# Tuning a nanobody against a PaaI family thioesterase

The target is a PaaI family thioesterase from Alloalcanivorax, and the binder is a 118-residue nanobody. Every structure and binding effect here is computed, not measured.

Target sequence: MGQFDRIAEMMTPPFLRLLGVETVSIESGRVVSRLPVREALHQQNGYVHAGAVGTLADHTAGAAAGTLLDDAHMPLTAEYKVNMLRPALGVALVCEATVLKAGRALTVAESEVFAEDEQGQRKLIAKATVTLAIVPVR

Starting design: EVQLVESGGGLVQPGGSLRLSCTASGMIYRIVATGWYRQAPGNQRELAATIFSGGGTYYADSVKGRFTISRDKNTVYLQMNSLKPEDTAVYYCHLGSLDRGRRLDEYWGQGTQVTVSS

Folding the sequences together gives this model.
Amino acid sequence: MGQFDRIAEMMTPPFLRLLGVETVSIESGRVVSRLPVREALHQQNGYVHAGAVGTLADHTAGAAAGTLLDDAHMPLTAEYKVNMLRPALGVALVCEATVLKAGRALTVAESEVFAEDEQGQRKLIAKATVTLAIVPVR
Amino acid sequence: EVQLVESGGGLVQPGGSLRLSCTASGMIYRIVATGWYRQAPGNQRELAATIFSGGGTYYADSVKGRFTISRDKNTVYLQMNSLKPEDTAVYYCHLGSLDRGRRLDEYWGQGTQVTVSS
Repeated sequence: MGQFDRIAEMMTPPFLRLLGVETVSIESGRVVSRLPVREALHQQNGYVHAGAVGTLADHTAGAAAGTLLDDAHMPLTAEYKVNMLRPALGVALVCEATVLKAGRALTVAESEVFAEDEQGQRKLIAKATVTLAIVPVR
Repeated sequence: EVQLVESGGGLVQPGGSLRLSCTASGMIYRIVATGWYRQAPGNQRELAATIFSGGGTYYADSVKGRFTISRDKNTVYLQMNSLKPEDTAVYYCHLGSLDRGRRLDEYWGQGTQVTVSS
């Protein structure tokens, strides 16, 4: 059983599978994910829907928090704020989430979401601060 | 300095009720979550209930349906009904806040004893 098998499984719930989110890397306190863009993810003007951007940012941050927990606990989002900085245009979104502070009952993580073009160049399109409550696994 | 003052603990018979309260004083920028944790002898401190700034709540399975958490400004309450001996513990108030620099501050009360015994 791999060191972060639980975290990798955490990144594949039905909604993340519906969106097509892929796990790029899992490290202690840091997770990177990727969301290939397809038409189903677009909003009415051809940008990736803000809901998909928010989901990517929130869930990747939760996974990053999860890497610091034992298997009796899980992160539960208490709140998050997403700042949309640029139009979400590209062939994929890449989210880099890092734990900023791991408290006893709460963890704060930050997600940076980049749009990647066909040449692999990235632009920061959103940034999120995610506060997670540490709760027992049900 | 932020201080949490708990009250409402005590001795009660099985099936009884207690209401805990916790009032936060001092400079608090923004409360993100506040709630109650409990620690029975020989055990680790565990979550009983929490309420988030938006009003959403989370309950441990062991208390769900029997405990109700609520908040009024800087005071958080735990209504504890249908108490069982296994609810015997020290109950600690918790408050998490974020300052404008996104630093997380967590505060803990000194605890109030709840004893459920016939």

The nanobody sits across the target's strands and neighboring loops. Its CDR2 covers a hydrophobic patch around target Leu76 and Val135, CDR3 holds the backbone of target residues 104 to 106, and CDR1 reaches target Glu79. Numbering is sequential along each chain, with no antibody scheme, and residues are the binder's unless marked as the target's. Each trial modifies the reference, the best design so far.

## Trial 1: S53G, G96Y, R102Y

Ser53 in CDR2 grazes target Glu79. In CDR3, Gly96 grazes target Leu106, while Arg102 salt-bridges target Glu110, touches target Thr129 and lies near target Lys127. Do these swaps push affinity up or down?

Prediction: Neither direction, it seems, so the reference stays. Tyr96 meets target Lys101, Leu106 and Val108, and Tyr102 meets target Lys127. However, the pose shifts and Arg30 loses its salt bridge to target Glu79, so gains and losses may cancel.

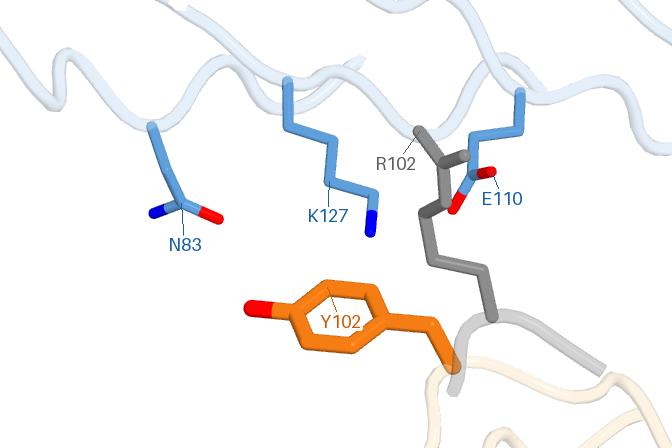
R102Y with the old binder laid onto the new pose: old side chain gray, new one orange, and target Asn83, Glu110 and Lys127 blue. These views use one predicted model apiece and draw its polar contacts as dashes; some don't hold up in repeat predictions, and the text doesn't count them.

## Trial 2: S53V, Y58K, L98I

Ser53 and CDR3's Leu98 only brush the target. Tyr58 in CDR2 lies against target Leu76, Val135 and Arg138, hydrogen-bonding to that arginine and the backbone of target Pro136. Should these swaps go into affinity maturation?

Prediction: No; they seem to undermine binding severely. No reliable pose emerges. Placing a charged lysine on a hydrophobic patch is one possible cause.

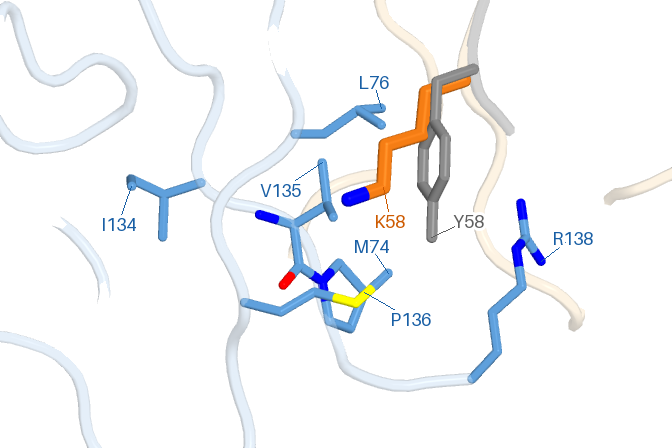
Y58K laid onto the earlier pose, near target Leu76, Val135 and Arg138.

## Trial 3: Y58F, R102M

These swaps remove Tyr58's hydroxyl and the charge that Arg102 holds near target Glu110 and Lys127. Is this variant worth synthesizing for tighter binding?

Prediction: Yes, likely worth it, and it becomes the reference. Phe58 gives up the hydrogen bonds but rests against target Leu76, Val135, Pro136 and Arg138. Met102 still touches target Thr129, shedding both the salt bridge and a possible repulsion. Either swap could explain the gain.

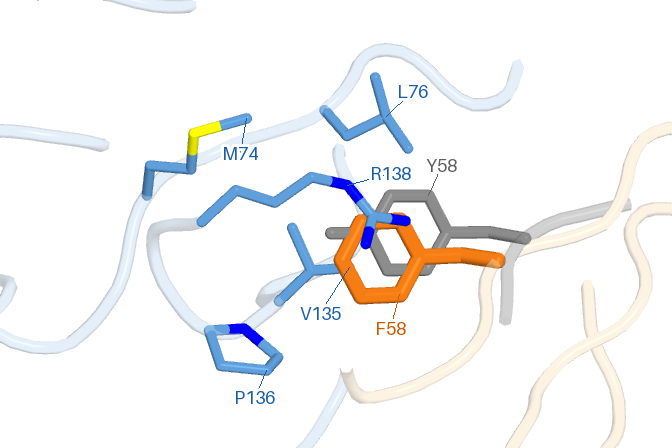
Y58F beside target Leu76, Val135, Pro136 and Arg138.

## Trial 4: V32N, S53T, L104I

Val32 in CDR1 touches target Glu79 and Thr131, Ser53 is peripheral, and Leu104 in CDR3 nestles against target Lys101, Leu106 and Val108. Do these swaps improve binding?

Prediction: No, they make it much worse. The binder has no dependable placement, perhaps because a polar asparagine or a differently branched isoleucine disrupts packing.

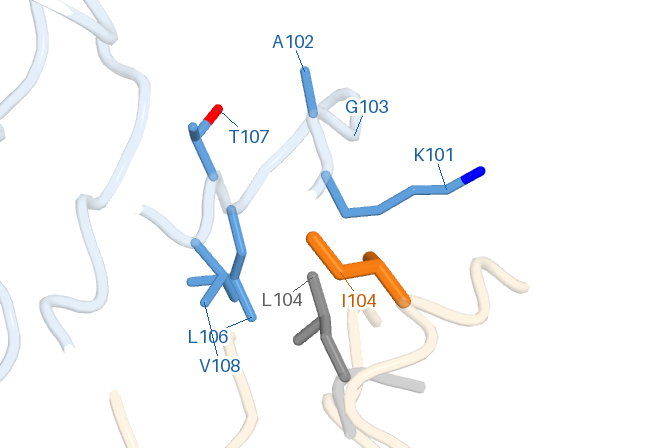
L104I beside target Lys101, Leu106 and Val108.

## Trial 5: F58E

Phe58 covers target Leu76, Val135, Pro136 and Arg138. Does glutamate here weaken or strengthen binding?

Prediction: It weakens binding greatly, leaving the pose uncertain. Despite the target's nearby arginine, this largely nonpolar patch probably suits a carboxylate poorly.

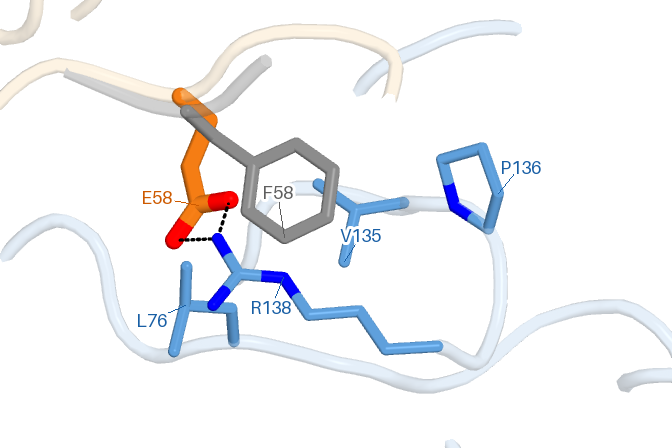
F58E beside target Leu76, Val135 and Arg138.

## Trial 6: V32N, E106D

Val32 contacts target Glu79 and Thr131, while Glu106 in CDR3 hydrogen-bonds to the backbone of target Arg104, Ala105 and Leu106. Does this pair move affinity up or down?

Prediction: Far down, with no trustworthy pose. Aspartate may be too short to reach that backbone, though V32N could also be responsible.

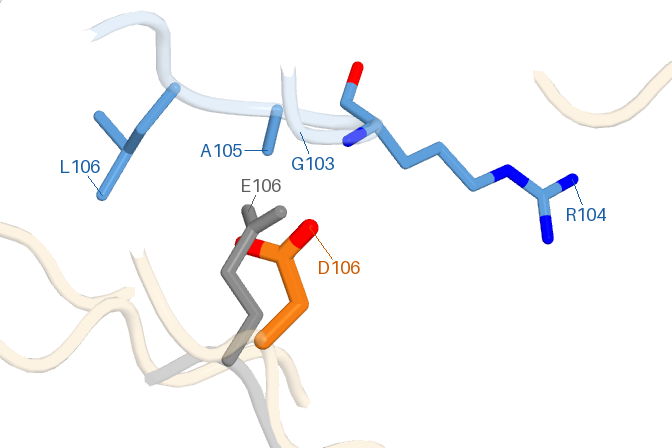
E106D laid onto the earlier pose, near target Arg104, Ala105 and Leu106.

## Trial 7: F58M

Phe58 spans the patch from target Leu76 to target Arg138. Should a flexible methionine here go into affinity maturation?

Prediction: No; it seems to undermine binding badly. Met58 reaches only target Leu76 and Val135, and Phe52 loses contact with target Leu76. Hydrophobicity alone appears insufficient without the ring's broad shape.

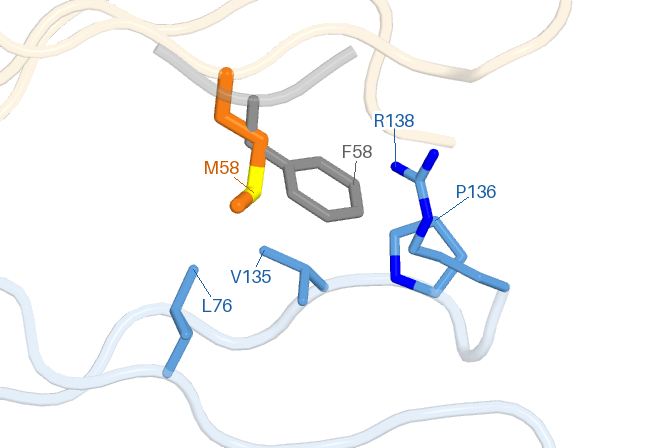
F58M beside target Leu76, Val135, Pro136 and Arg138.

## Trial 8: A33G, F58Y, D99N

Ala33 in CDR1 touches target Leu106, Phe58 covers the hydrophobic patch, and Asp99 in CDR3 has no lasting contact. Is this variant worth making for tighter binding?

Prediction: No, it probably binds far worse. Tyr58 regains its hydrogen bonds and Ser53 gains one to target Glu79, but Gly33 loses touch with the target. Lost packing may outweigh the added bonds.

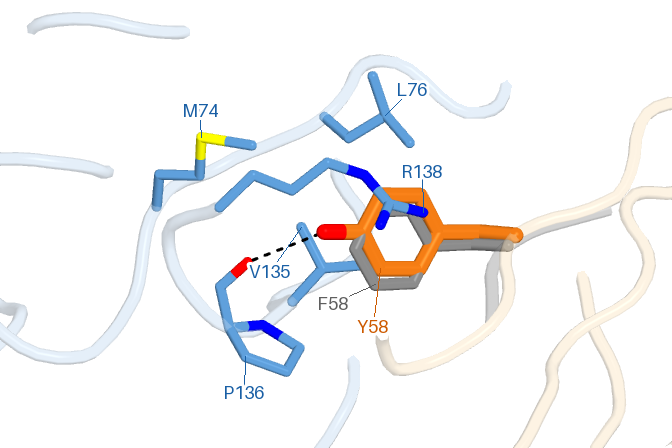
F58Y beside target Leu76, Pro136 and Arg138.

## Trial 9: R30L, F58Y

Arg30 in CDR1 salt-bridges target Glu79 in the starting design, and Phe58 rests on the patch around target Val135. Do these swaps improve binding?

Prediction: No, they make it much worse, and the pose is unresolved. Removing Arg30's charge may contribute, but this pair cannot isolate it.

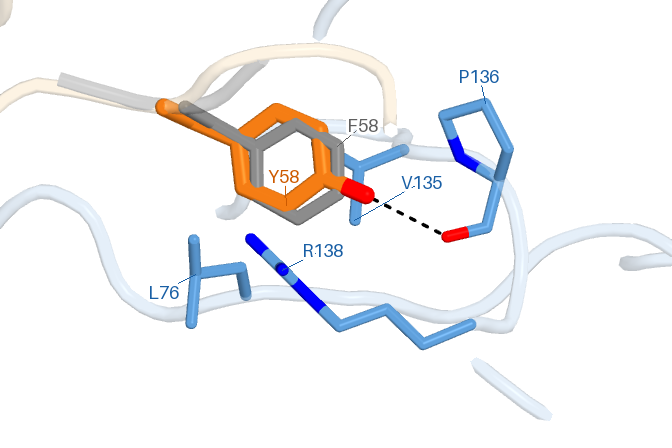
F58Y beside target Leu76, Val135 and Arg138.

## Trial 10: F52I

Phe52 in CDR2 presses against target Leu76, Ala78 and Ala133. Does isoleucine weaken or strengthen binding?

Prediction: It weakens binding sharply, and no convincing pose remains. The target's small alanines probably leave room that a broad ring fills better.

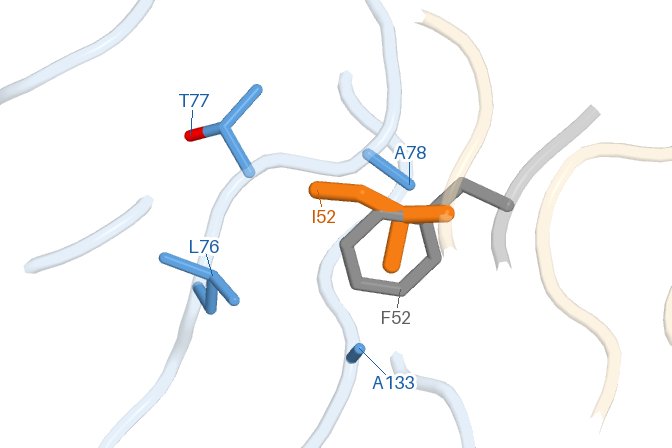
F52I beside target Leu76, Ala78 and Ala133.

## Trial 11: F58H, Y59H, L104T

Phe58 covers its patch, neighboring Tyr59 hydrogen-bonds through its backbone to target Arg138, and Leu104 meets target Lys101, Leu106 and Val108. Do these swaps send affinity up or down?

Prediction: Steeply down, without a reliable pose. Smaller, more polar residues at 58 and 104 may weaken both hydrophobic contacts at once.

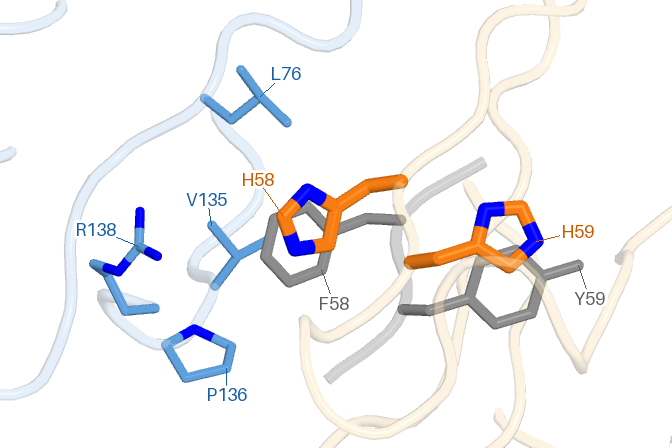
F58H and Y59H beside target Val135, Pro136 and Arg138.

## Trial 12: V32L, H94V, M102Y

Val32 touches target Glu79 and Thr131. In CDR3, His94 touches target Ala105 and Leu106, and Met102 touches target Thr129. Should this set go into affinity maturation?

Prediction: No; it seems to undermine binding heavily. With the placement uncertain, contacts cannot tell us which swap is responsible.

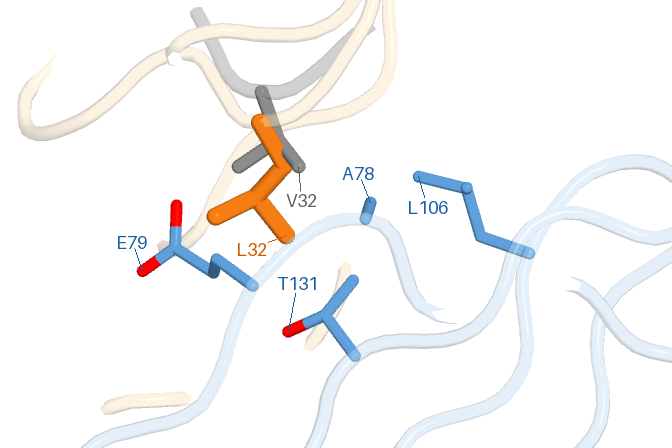
V32L beside target Glu79, Leu106 and Thr131.

## Trial 13: F52L, G96R

Phe52 covers target Leu76, Ala78 and Ala133, while Gly96 skims target Leu106. Is this variant worth synthesizing for higher affinity?

Prediction: No, it probably binds far worse, and it finds no dependable pose. Losing the ring may hurt as it does with F52I, though a bulky arginine could also interfere.

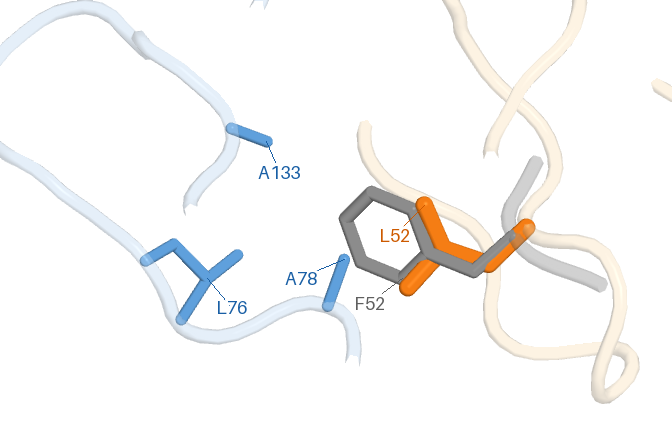
F52L laid onto the earlier pose, near target Leu76, Ala78 and Ala133.

## Trial 14: F58Y, D99N, M102R

Phe58 sits on the hydrophobic patch, Asp99 has no stable target partner, and Met102 touches target Thr129. Do these swaps improve binding?

Prediction: No, they make it worse. Tyr58 bonds to the backbone of target Pro136, and Ser53 to target Glu79. Arg102 regains its salt bridge but again approaches target Lys127. The loss is milder than in trial 8, hinting that A33G is costly there.

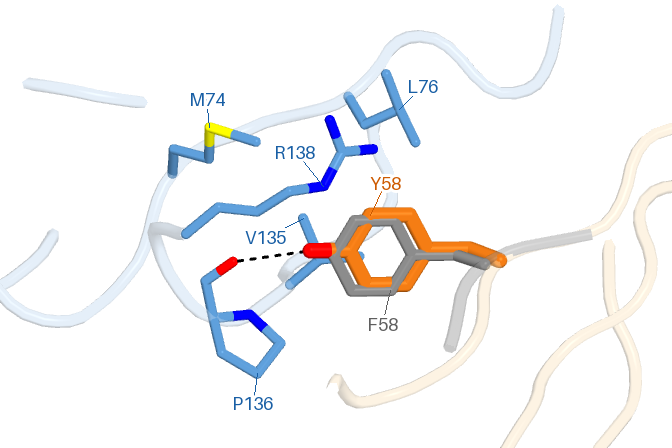
F58Y beside target Met74, Leu76, Val135 and Pro136.

## Trial 15: F58Y

Phe58 contacts target Leu76, Val135, Pro136 and Arg138. Does adding only a hydroxyl weaken or strengthen binding?

Prediction: It weakens binding. Tyr58 hydrogen-bonds to target Pro136 and Arg138, and Ser53 to target Glu79, but packing against the proline is lost. The new bonds may not repay the cost of stripping water from the hydroxyl. This supports Y58F as a contributor in trial 3.

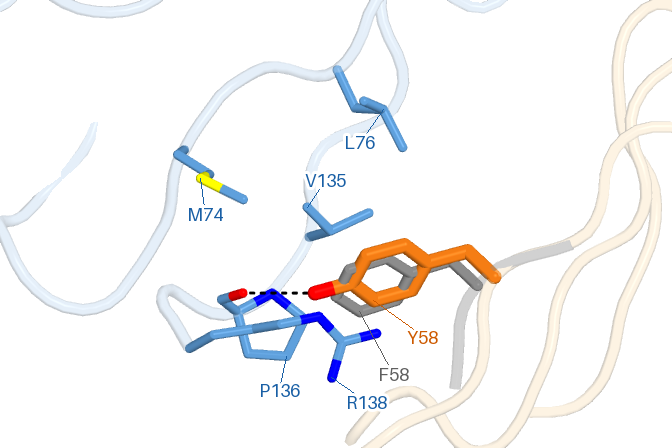
F58Y beside target Val135, Pro136 and Arg138.

## Trial 16: E106Q

Glu106 grips the backbone of target Arg104, Ala105 and Leu106. Does its neutral counterpart push affinity up or down?

Prediction: Far down, with no settled pose. Backbone NH groups probably favor a carboxylate, whose oxygens both accept hydrogen bonds. Trial 6 suggests that reach may matter too.

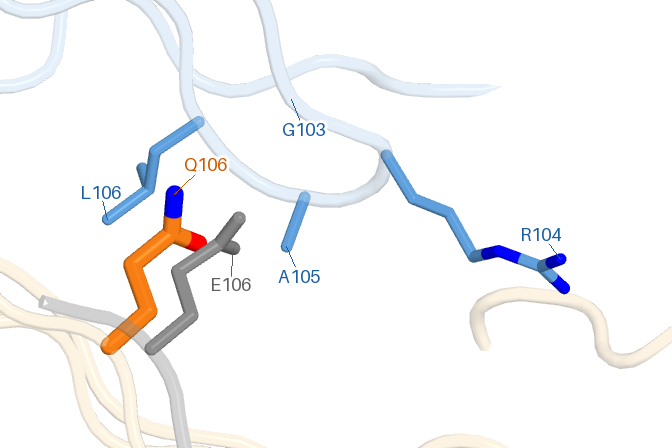
E106Q beside target Gly103, Arg104, Ala105 and Leu106.

## Trial 17: L98V

Leu98 makes only glancing contact with target Glu79, Val108 and Thr131. Should valine go into affinity maturation?

Prediction: Yes; it seems to boost binding, and it joins the reference. Val98 settles against target Val108, where its compact shape may fit more neatly.

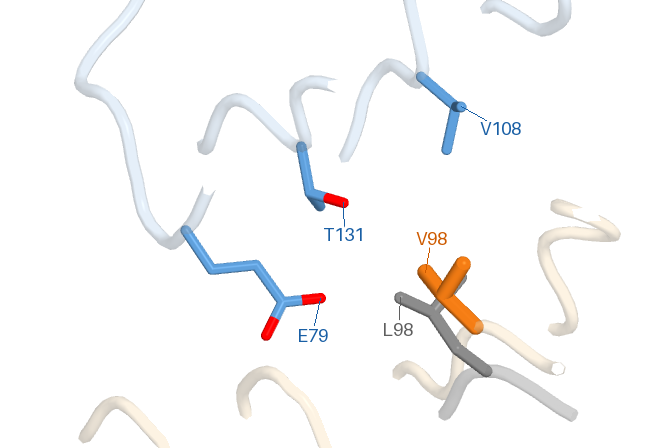
L98V beside target Glu79, Val108 and Thr131.

## Trial 18: Y29S, H94Y, D99T

His94 touches target Ala105 and Leu106, while Asp99 and CDR1's Tyr29 make no lasting contact. Is this variant worth synthesizing for tighter binding?

Prediction: Yes, likely worth it, and it becomes the reference. Tyr94 touches only target Ala105, and Ser29 and Thr99 remain unengaged. Val32 replaces Ala33 against target Leu106, and Glu106 loses its packing with target Ala105. These contacts do not explain the gain or single out a swap.

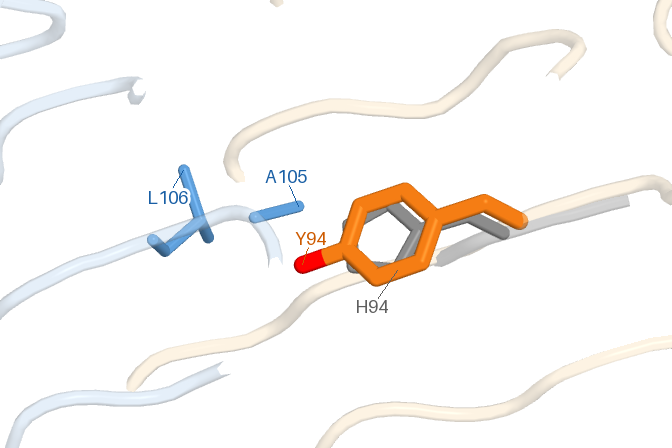
H94Y beside target Ala105 and Leu106.

## What this target wants

The best design carries Y29S, Y58F, H94Y, L98V, D99T and R102M, and is predicted to bind far better than the start.

Final design: EVQLVESGGGLVQPGGSLRLSCTASGMISRIVATGWYRQAPGNQRELAATIFSGGGTFYADSVKGRFTISRDKNTVYLQMNSLKPEDTAVYYCYLGSVTRGMRLDEYWGQGTQVTVSS

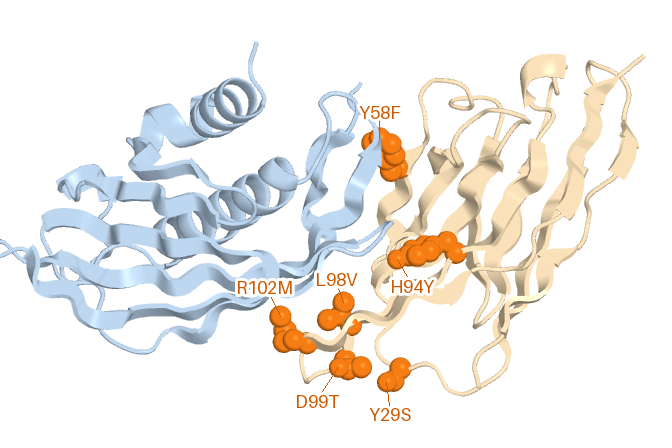
The final complex, with the target pale blue, the binder pale orange and side chains that differ from the start as orange spheres.

The predictions favor phenylalanines at 52 and 58 over the patch around target Leu76, glutamate at 106 against the target's backbone, and compact valine at 98 beside target Val108. Val32, Tyr94, Met102 and Leu104 add packing, though none is tested alone. The framework helps too: Tyr37, Leu47 and Trp108 lie against the target, and Asp61 salt-bridges target Arg138.

They disfavor trading either phenylalanine for an aliphatic side chain, adding charge or polarity at 58, and neutralizing or possibly shortening Glu106. On the hydrophobic patch, a well-fitted nonpolar ring is expected to do more for binding than extra hydrogen bonds.